Mutations in a nanobody designed against NADH:ubiquinone oxidoreductase

Target, NADH:ubiquinone oxidoreductase from Pseudomonadaceae (possibly a single domain): MRTIRYALILVPFFLLANNPAFAGACLIESDDDQLPIRLCQQNMTIPDNLFHDSFCQPQIPERSFSITEVESCPAGAYGVCVGARTEGVGYQQSIYYYSDADDAKYLQVYCEDVSDGEWQVPAQ

Starting nanobody, numbered sequentially along the chain: QVQLVESGGGLVQPGGRLRLSCAASGFTSNPFVMQWYRQSPGTERELVAAINLGNTVLDYGDSVKGRFTISRDNAKTTVYLEMNSLKPEDTATYYCSALHEYIFYWGRGTQVTVSS

Computed backbone of the complex, before any changes:
């Protein structure tokens, strides 16, 4: 009787699937391999229920995508819009971009000129 | 609700012309940037052209510069691509995309085939 309970000791890896109900971020990914979308919204100042109910709900017609709640956005972003604001409100979030790095220059202009955020390129 | 629909693709002979259109609907305001990308089987996606809200052209891909012209009509929320002097290498699926509220939205594409 060896080892079976040993595999169950790796249960900490199942923490990746645990309930992050309070996680301050949401990861948004499309199912479409030809036109992938992968970005993450990191909450900064938005009340938790409002963040999940209204801000983490992008509407992308004719596409399937998933929204995963996480505590913080994963590493590997090619650019981050820090402190992006929504029009007419003072709430802020940071937007982490992972797909389509050729879009960075347009996202930077949007970030700084429209969202009042600060564009940052993470060290890597 | 947001939708981008490309049209105007088809089969054309080398040296020919096409005009692509992309009608955007469901947006609460005109998109900040609109773009054309293209992709052929076995190749990476390539930027063709980009234009901002004020009708200033932001970019042309090196392979299409001087032959293609992007423009937009904000009253119709539509972006156009005038394609001249078409070559077999221009054969691809052409996709419209639009930046609205920090997300790029994409259409389903329209096929352009340049062949004898």
């Amino acid at each position: 009787m060896r080892t079976i309970r040993y595999a169950l000791i790796l249960v900490p890896f199942f923490l990746l699937a645990n309930n992050p109900a309070f996680a301050g971020a949401c990861l948004i990914e499309s199912d479409d391999d030809q036109l992938p979308i992968r970005l993450c919204q990191q909450n900064m100042t938005i009340p938790d229920n409002l963040f999940h109910d209204s801000f983490c709900q992008p509407q992308i017609p004719e596409r399937s995508f998933s929204i995963t709640e996480v505590e913080s956005c994963p590493a590997g972003a090619y650019g981050v819009c820090v402190g992006a604001r929504t029009e007419g409100v003072g709430y802020q979030q940071s937007i982490y971009y992972y797909s389509d790095a050729d879009d960075a220059k347009y996202l930077q202009v949007y970030c700084e000129d429209v969202s009042d955020g600060e564009w940052q390129v993470p060290a890597q | 609700q947001v939708q981008l629909v490309e049209s105007g693709g088809g089969l054309v002979q080398p040296g020919g012309r096409l005009r692509l259109s992309c009608a955007a609907s469901g947006f609460t305001s005109n998109p900040f940037v609109m773009q054309w990308y293209r992709q052929s089987p076995g190749t990476e996606r390539e930027l063709v052209a980009a234009i901002n809200l004020g009708n200033t052209v932001l970019d042309y891909g090196d392979s299409v510069k001087g032959r293609f012209t992007i423009s937009r009509d904000n009253a119709k929320t539509t972006v156009y691509l005038e394609m001249n002097s078409l070559k077999p290498e221009d054969t691809a699926t052409y996709y419209c995309s639009a930046l609205h509220e920090y997300i790029f939205y994409w259409g389903r594409g329209t096929q352009v085939t340049v062949s004898s």

All structures and mutational effects described here were predicted by a model, and none was measured.

The first candidate, F104->W in CDR3, ranked lower than the starting design. The model could not place either nanobody reliably on the target, so no contacts explained the cost of the larger ring. The starting design remained the baseline.

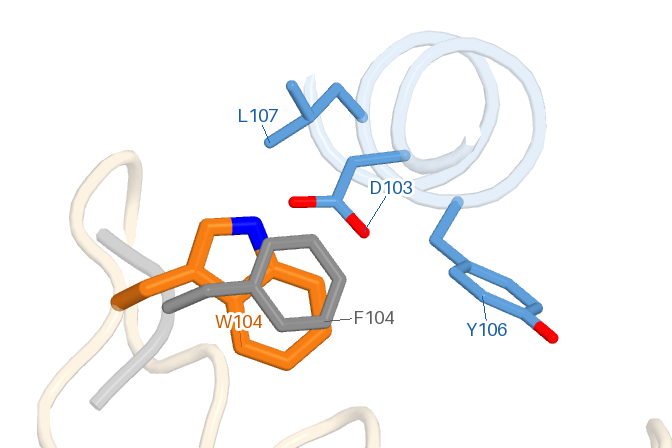
F104->W near target D103, Y106 and L107, with the old side chain in gray, the new one in orange and target residues in blue. Dashes in these pictures mark polar contacts in a single prediction; some don't hold up in repeat predictions, and the text doesn't count them.

F32->L + V33->I + A50->Q + Y102->V, spread over all three CDRs, also scored below the baseline. The binding mode stayed uncertain, and the loss could not be assigned to any one mutation. None was kept.

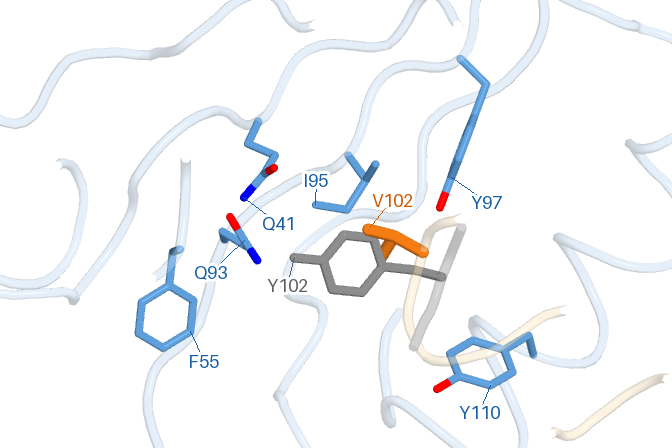
Y102->V with target Q41, F55, Q93, I95, Y97 and Y110.

Y102->V alone made the nanobody less likely to bind, by the model. Replacing this CDR3 aromatic with a small, branched side chain was thus unfavorable in itself, though without a dependable placement the reason was unclear. It was discarded.

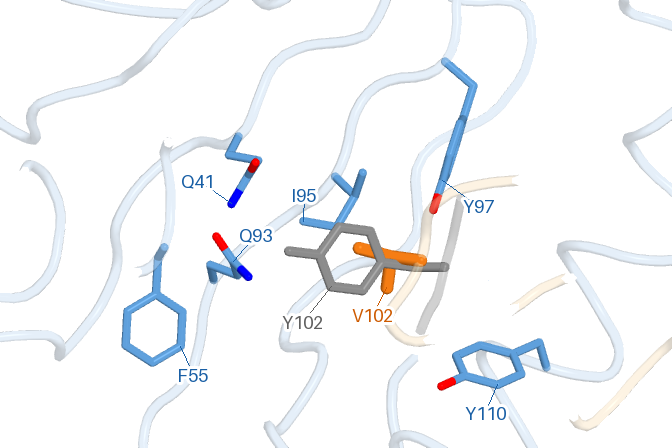
The single mutation Y102->V among target Q41, F55, Q93, I95, Y97 and Y110.

With Y102->K, the ranking was essentially unchanged. The nanobody did now settle into a defined position, with K102 lying against target I95 and Y110 and forming backbone hydrogen bonds with target Y97 and Y110. These contacts brought no clear gain, and the baseline stood.

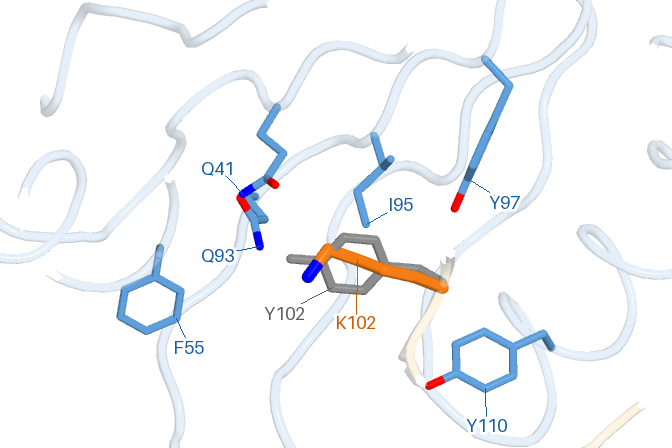
Y102->K alongside target Q41, F55, Q93, I95, Y97 and Y110.

F104->N weakened the modelled interaction and was dropped. The complex was again too uncertain to interpret. Phenylalanine had nevertheless outranked both a larger aromatic and a small polar residue at this CDR3 position.

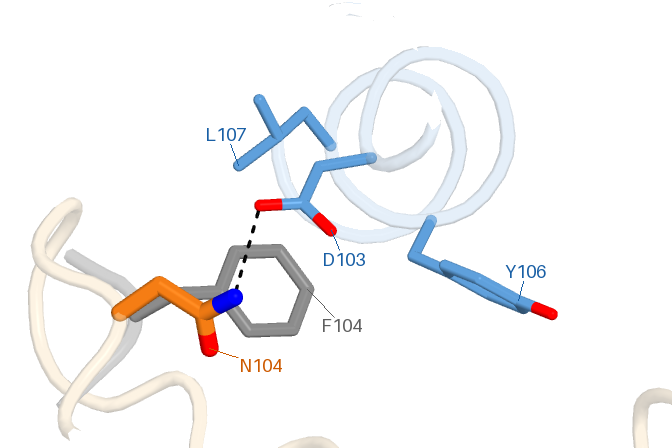
F104->N near target D103, Y106 and L107.

Y102->G scored above the starting design and became the baseline. The nanobody adopted a defined position in which the backbone of G102 hydrogen-bonded to target Y97. Glycine may have let CDR3 bend and bring its main chain close to the target. Size alone could not explain the series, because long, flexible lysine was tolerated while the shorter valine, whose branching restricts the backbone, was not.

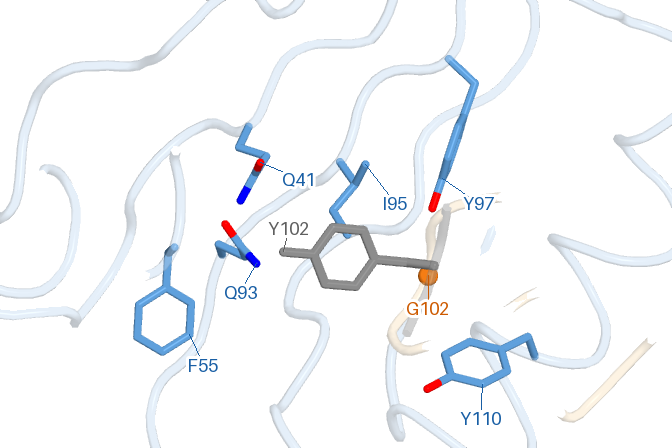
Y102->G with target Q41, F55, Q93, I95, Y97 and Y110.

After F32->Y + E101->K + I103->D + F104->I, the modelled interface deteriorated sharply and the placement became unreliable. All four binder positions had been in contact. F32 in CDR1 had rested on target V109, Y110 and V114, and E101 had made a backbone hydrogen bond to target Y110. Binder I103 had touched target L39, while F104 had lain against target D103, Y106 and L107. Putting a charge beside a leucine and removing an aromatic ring from the target helix were both plausible costs, but neither was isolated. The set was rejected.

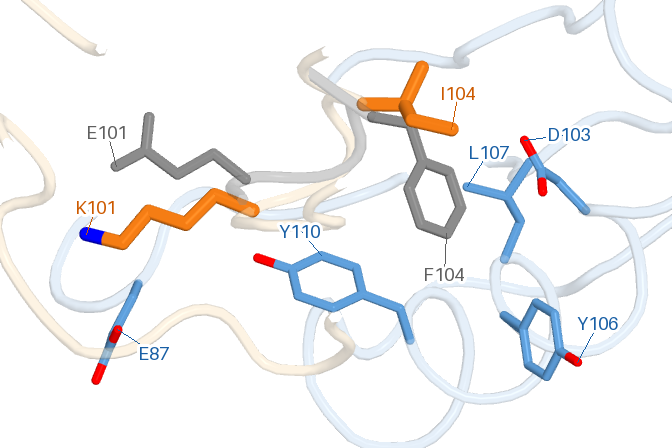
E101->K and F104->I, laid onto the earlier design's pose, with target E87, D103, Y106, L107 and Y110.

The candidate L53->R + N55->G + H100->Y + I103->L ranked lower and was not retained. Binder positions 53 and 55 in CDR2 had no persistent contact before or after. In CDR3, H100 had only grazed target Y110, Y100 made no lasting contact, and L103 met target L39 as isoleucine had. Elsewhere, binder V33 lost its contact with target Y106, while binder Q39 reached target Q34 and G102 gained a backbone hydrogen bond to target Y110. These mixed changes did not point to a single cause.

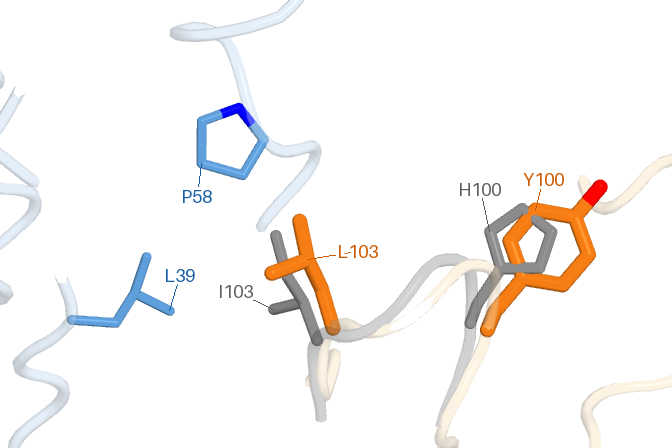
I103->L and H100->Y, shown with target L39 and P58.

T28->P + Q35->R + L53->R + L58->F strengthened the modelled interaction, and all four were carried forward. In CDR1, Q35 had hydrogen-bonded to target D103, whereas R35 formed a salt bridge with it and also lay against target Y106. Arginine suits such a site, since it can pair with a carboxylate and present a flat face to a ring. In CDR2, L58 had touched target Y106, and the larger F58 covered target V109 as well. Binder positions 28 and 53 stayed out of regular contact. G102 gained a backbone hydrogen bond to target Y110, and binder R45 lost one to the backbone of target P36. R35 and F58 offered the likeliest explanation, although neither was tested alone.

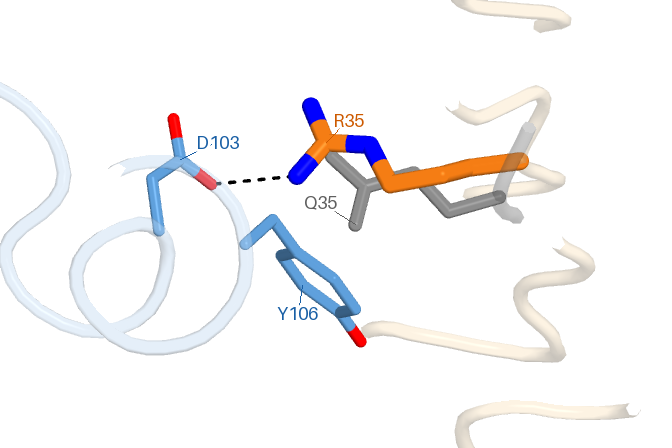
Q35->R beside target D103 and Y106.

F58->Y + D59->F + G102->D + Y105->W scored far below the baseline. The model no longer found a convincing arrangement of the two proteins. Previously, binder F58 had covered target Y106 and V109, D59 had formed a salt bridge with target K105, G102 had hydrogen-bonded through its backbone to target Y97 and Y110, and binder Y105 had contacted target Q59 and I60. Removing the CDR2 charge pair or crowding an aspartate into the glycine site could each have contributed. None of the mutations was kept.

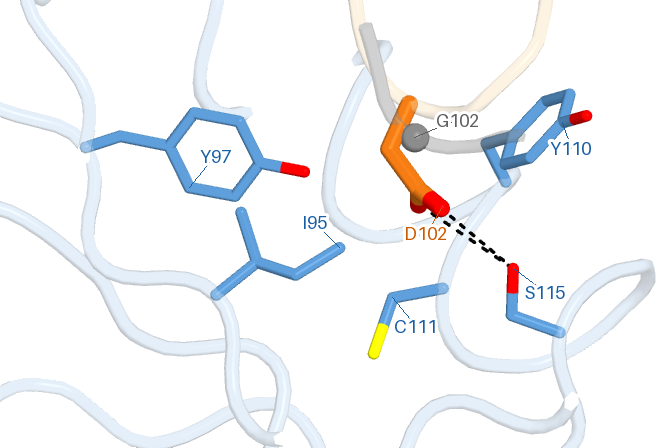
G102->D among target I95, Y97, Y110, C111 and S115.

V33->I left the modelled interaction about as strong as before. Both side chains at this CDR1 position sat against target Y106, so the extra carbon apparently fitted without adding anything useful. Valine was retained.

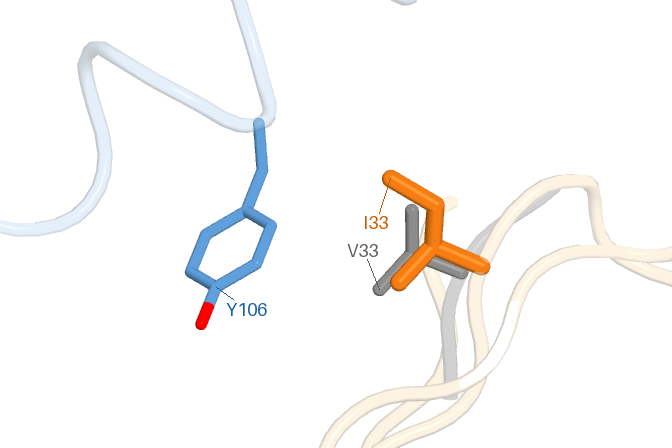
V33->I next to target Y106.

F32->M made binding much less likely, by the model. Methionine preserved the CDR1 contacts with target V109 and V114 but lost the one with target Y110. Binder G102 also lost its backbone hydrogen bond to Y110, binder Y95 left target L35, and G107 lost a backbone hydrogen bond to target R63. A new hydrogen bond from binder D59 to target Y106 did not compensate. The rigid phenyl ring probably filled this hydrophobic patch and steadied the neighboring CDR3 in a way that a flexible chain could not. F32 stayed.

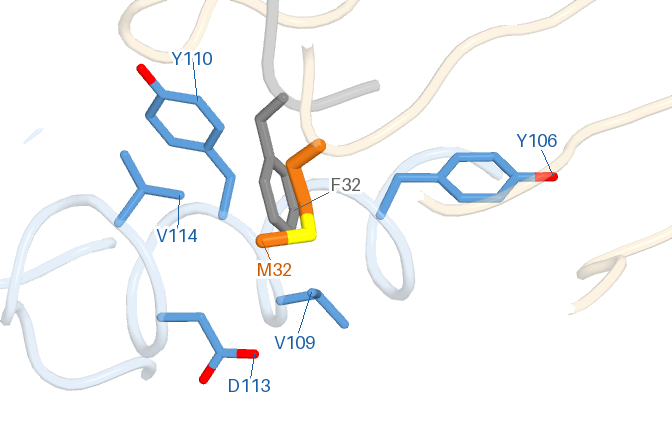
F32->M with target Y106, V109, Y110, D113 and V114.

S29->Y in CDR1 ranked about level with the baseline. Serine had only brushed target E87, and tyrosine lay more fully against it. Binder E101 also gained a contact with target T86, while binder Y95 lost its contact with target L35. Extra contact at this polar edge seemed to offer little net benefit, and the mutation was not adopted.

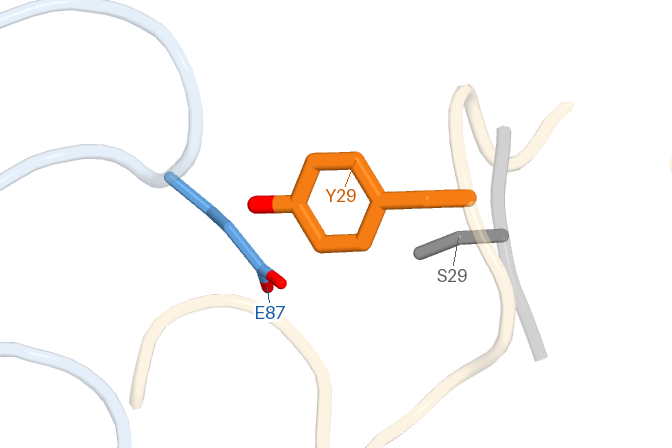
S29->Y beside target E87.

With G54->D in CDR2, the modelled interface improved, giving a new baseline. Neither residue made sustained contact with the target. Nearby, binder F58 gained a contact with target K105, while binder G107 lost its backbone hydrogen bond to target R63. An indirect effect on the shape of CDR2 was possible, but the contacts did not establish one.

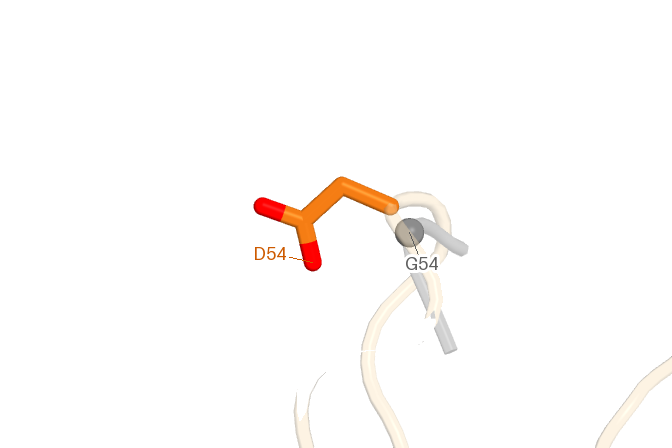
G54->D, with no target residue close enough to be drawn.

H100->Y ranked higher and was added to the baseline. Neither side chain engaged the target consistently, so the contacts did not account for the gain. This CDR3 mutation had earlier been part of a lower-ranking set on a different baseline, which showed that a group's outcome need not hold for each member.

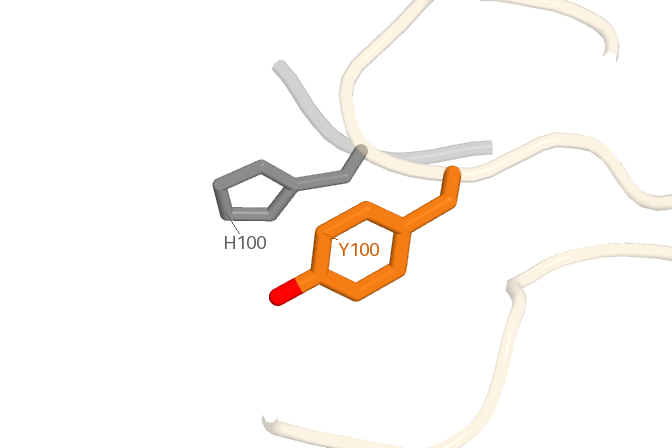
H100->Y, with no target residue near enough to be shown.

E101->Y greatly weakened the modelled interaction and was rejected. Binder E101 had sat close to target E87, an apparently unfavorable pairing of like charges. Tyrosine removed that pairing and made a backbone hydrogen bond to target Y110, yet framework R108 lost both its hydrogen bond and its packing with target Q34. The bulky ring may have shifted CDR3 and the strand following it. Relieving an apparent repulsion was not enough to improve the design.

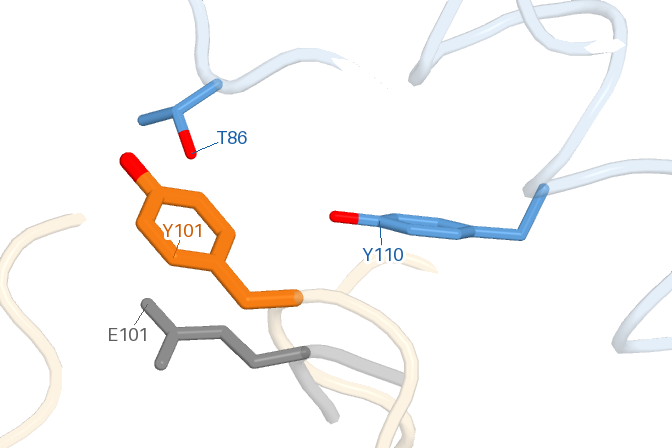
E101->Y with target T86 and Y110.

The best design carried T28->P + Q35->R + L53->R + G54->D + L58->F + H100->Y + Y102->G. It ranked far above the starting nanobody, and its interface was predicted with confidence.

Final nanobody: QVQLVESGGGLVQPGGRLRLSCAASGFPSNPFVMRWYRQSPGTERELVAAINRDNTVFDYGDSVKGRFTISRDNAKTTVYLEMNSLKPEDTATYYCSALYEGIFYWGRGTQVTVSS

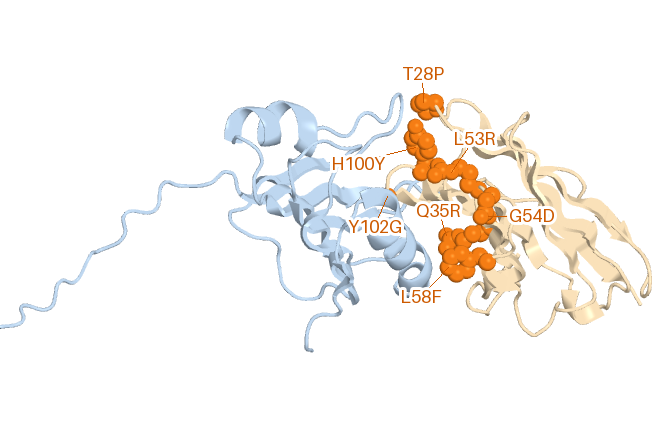
The final complex, with the target in pale blue, the binder in pale orange and side chains that differ from the start as orange spheres.

Overall, the predictions favored a binder that covered the helical target surface from D103 to V114 with hydrophobic side chains, especially phenylalanine. Binder F32 lay on target V109, Y110 and V114, while binder V33, A50, F58, L99 and F104 surrounded target Y106, with the last two also reaching L107. Complementary charges accompanied this patch, with binder R35 paired to target D103 and binder D59 to target K105. At the periphery, binder Y105, W106 and R108 held the target's Q34 to P36 loop, and binder Q1 and V2 hydrogen-bonded to target E62 and R63. The model preferred glycine at binder position 102 and, for reasons the contacts left open, aspartate at 54 and tyrosine at 100. It disfavored methionine at binder position 32, tyrosine at 101, valine at 102 and, in the starting background, tryptophan or asparagine at 104, as well as the combinations that replaced several contacting residues and disturbed CDR3's backbone contacts.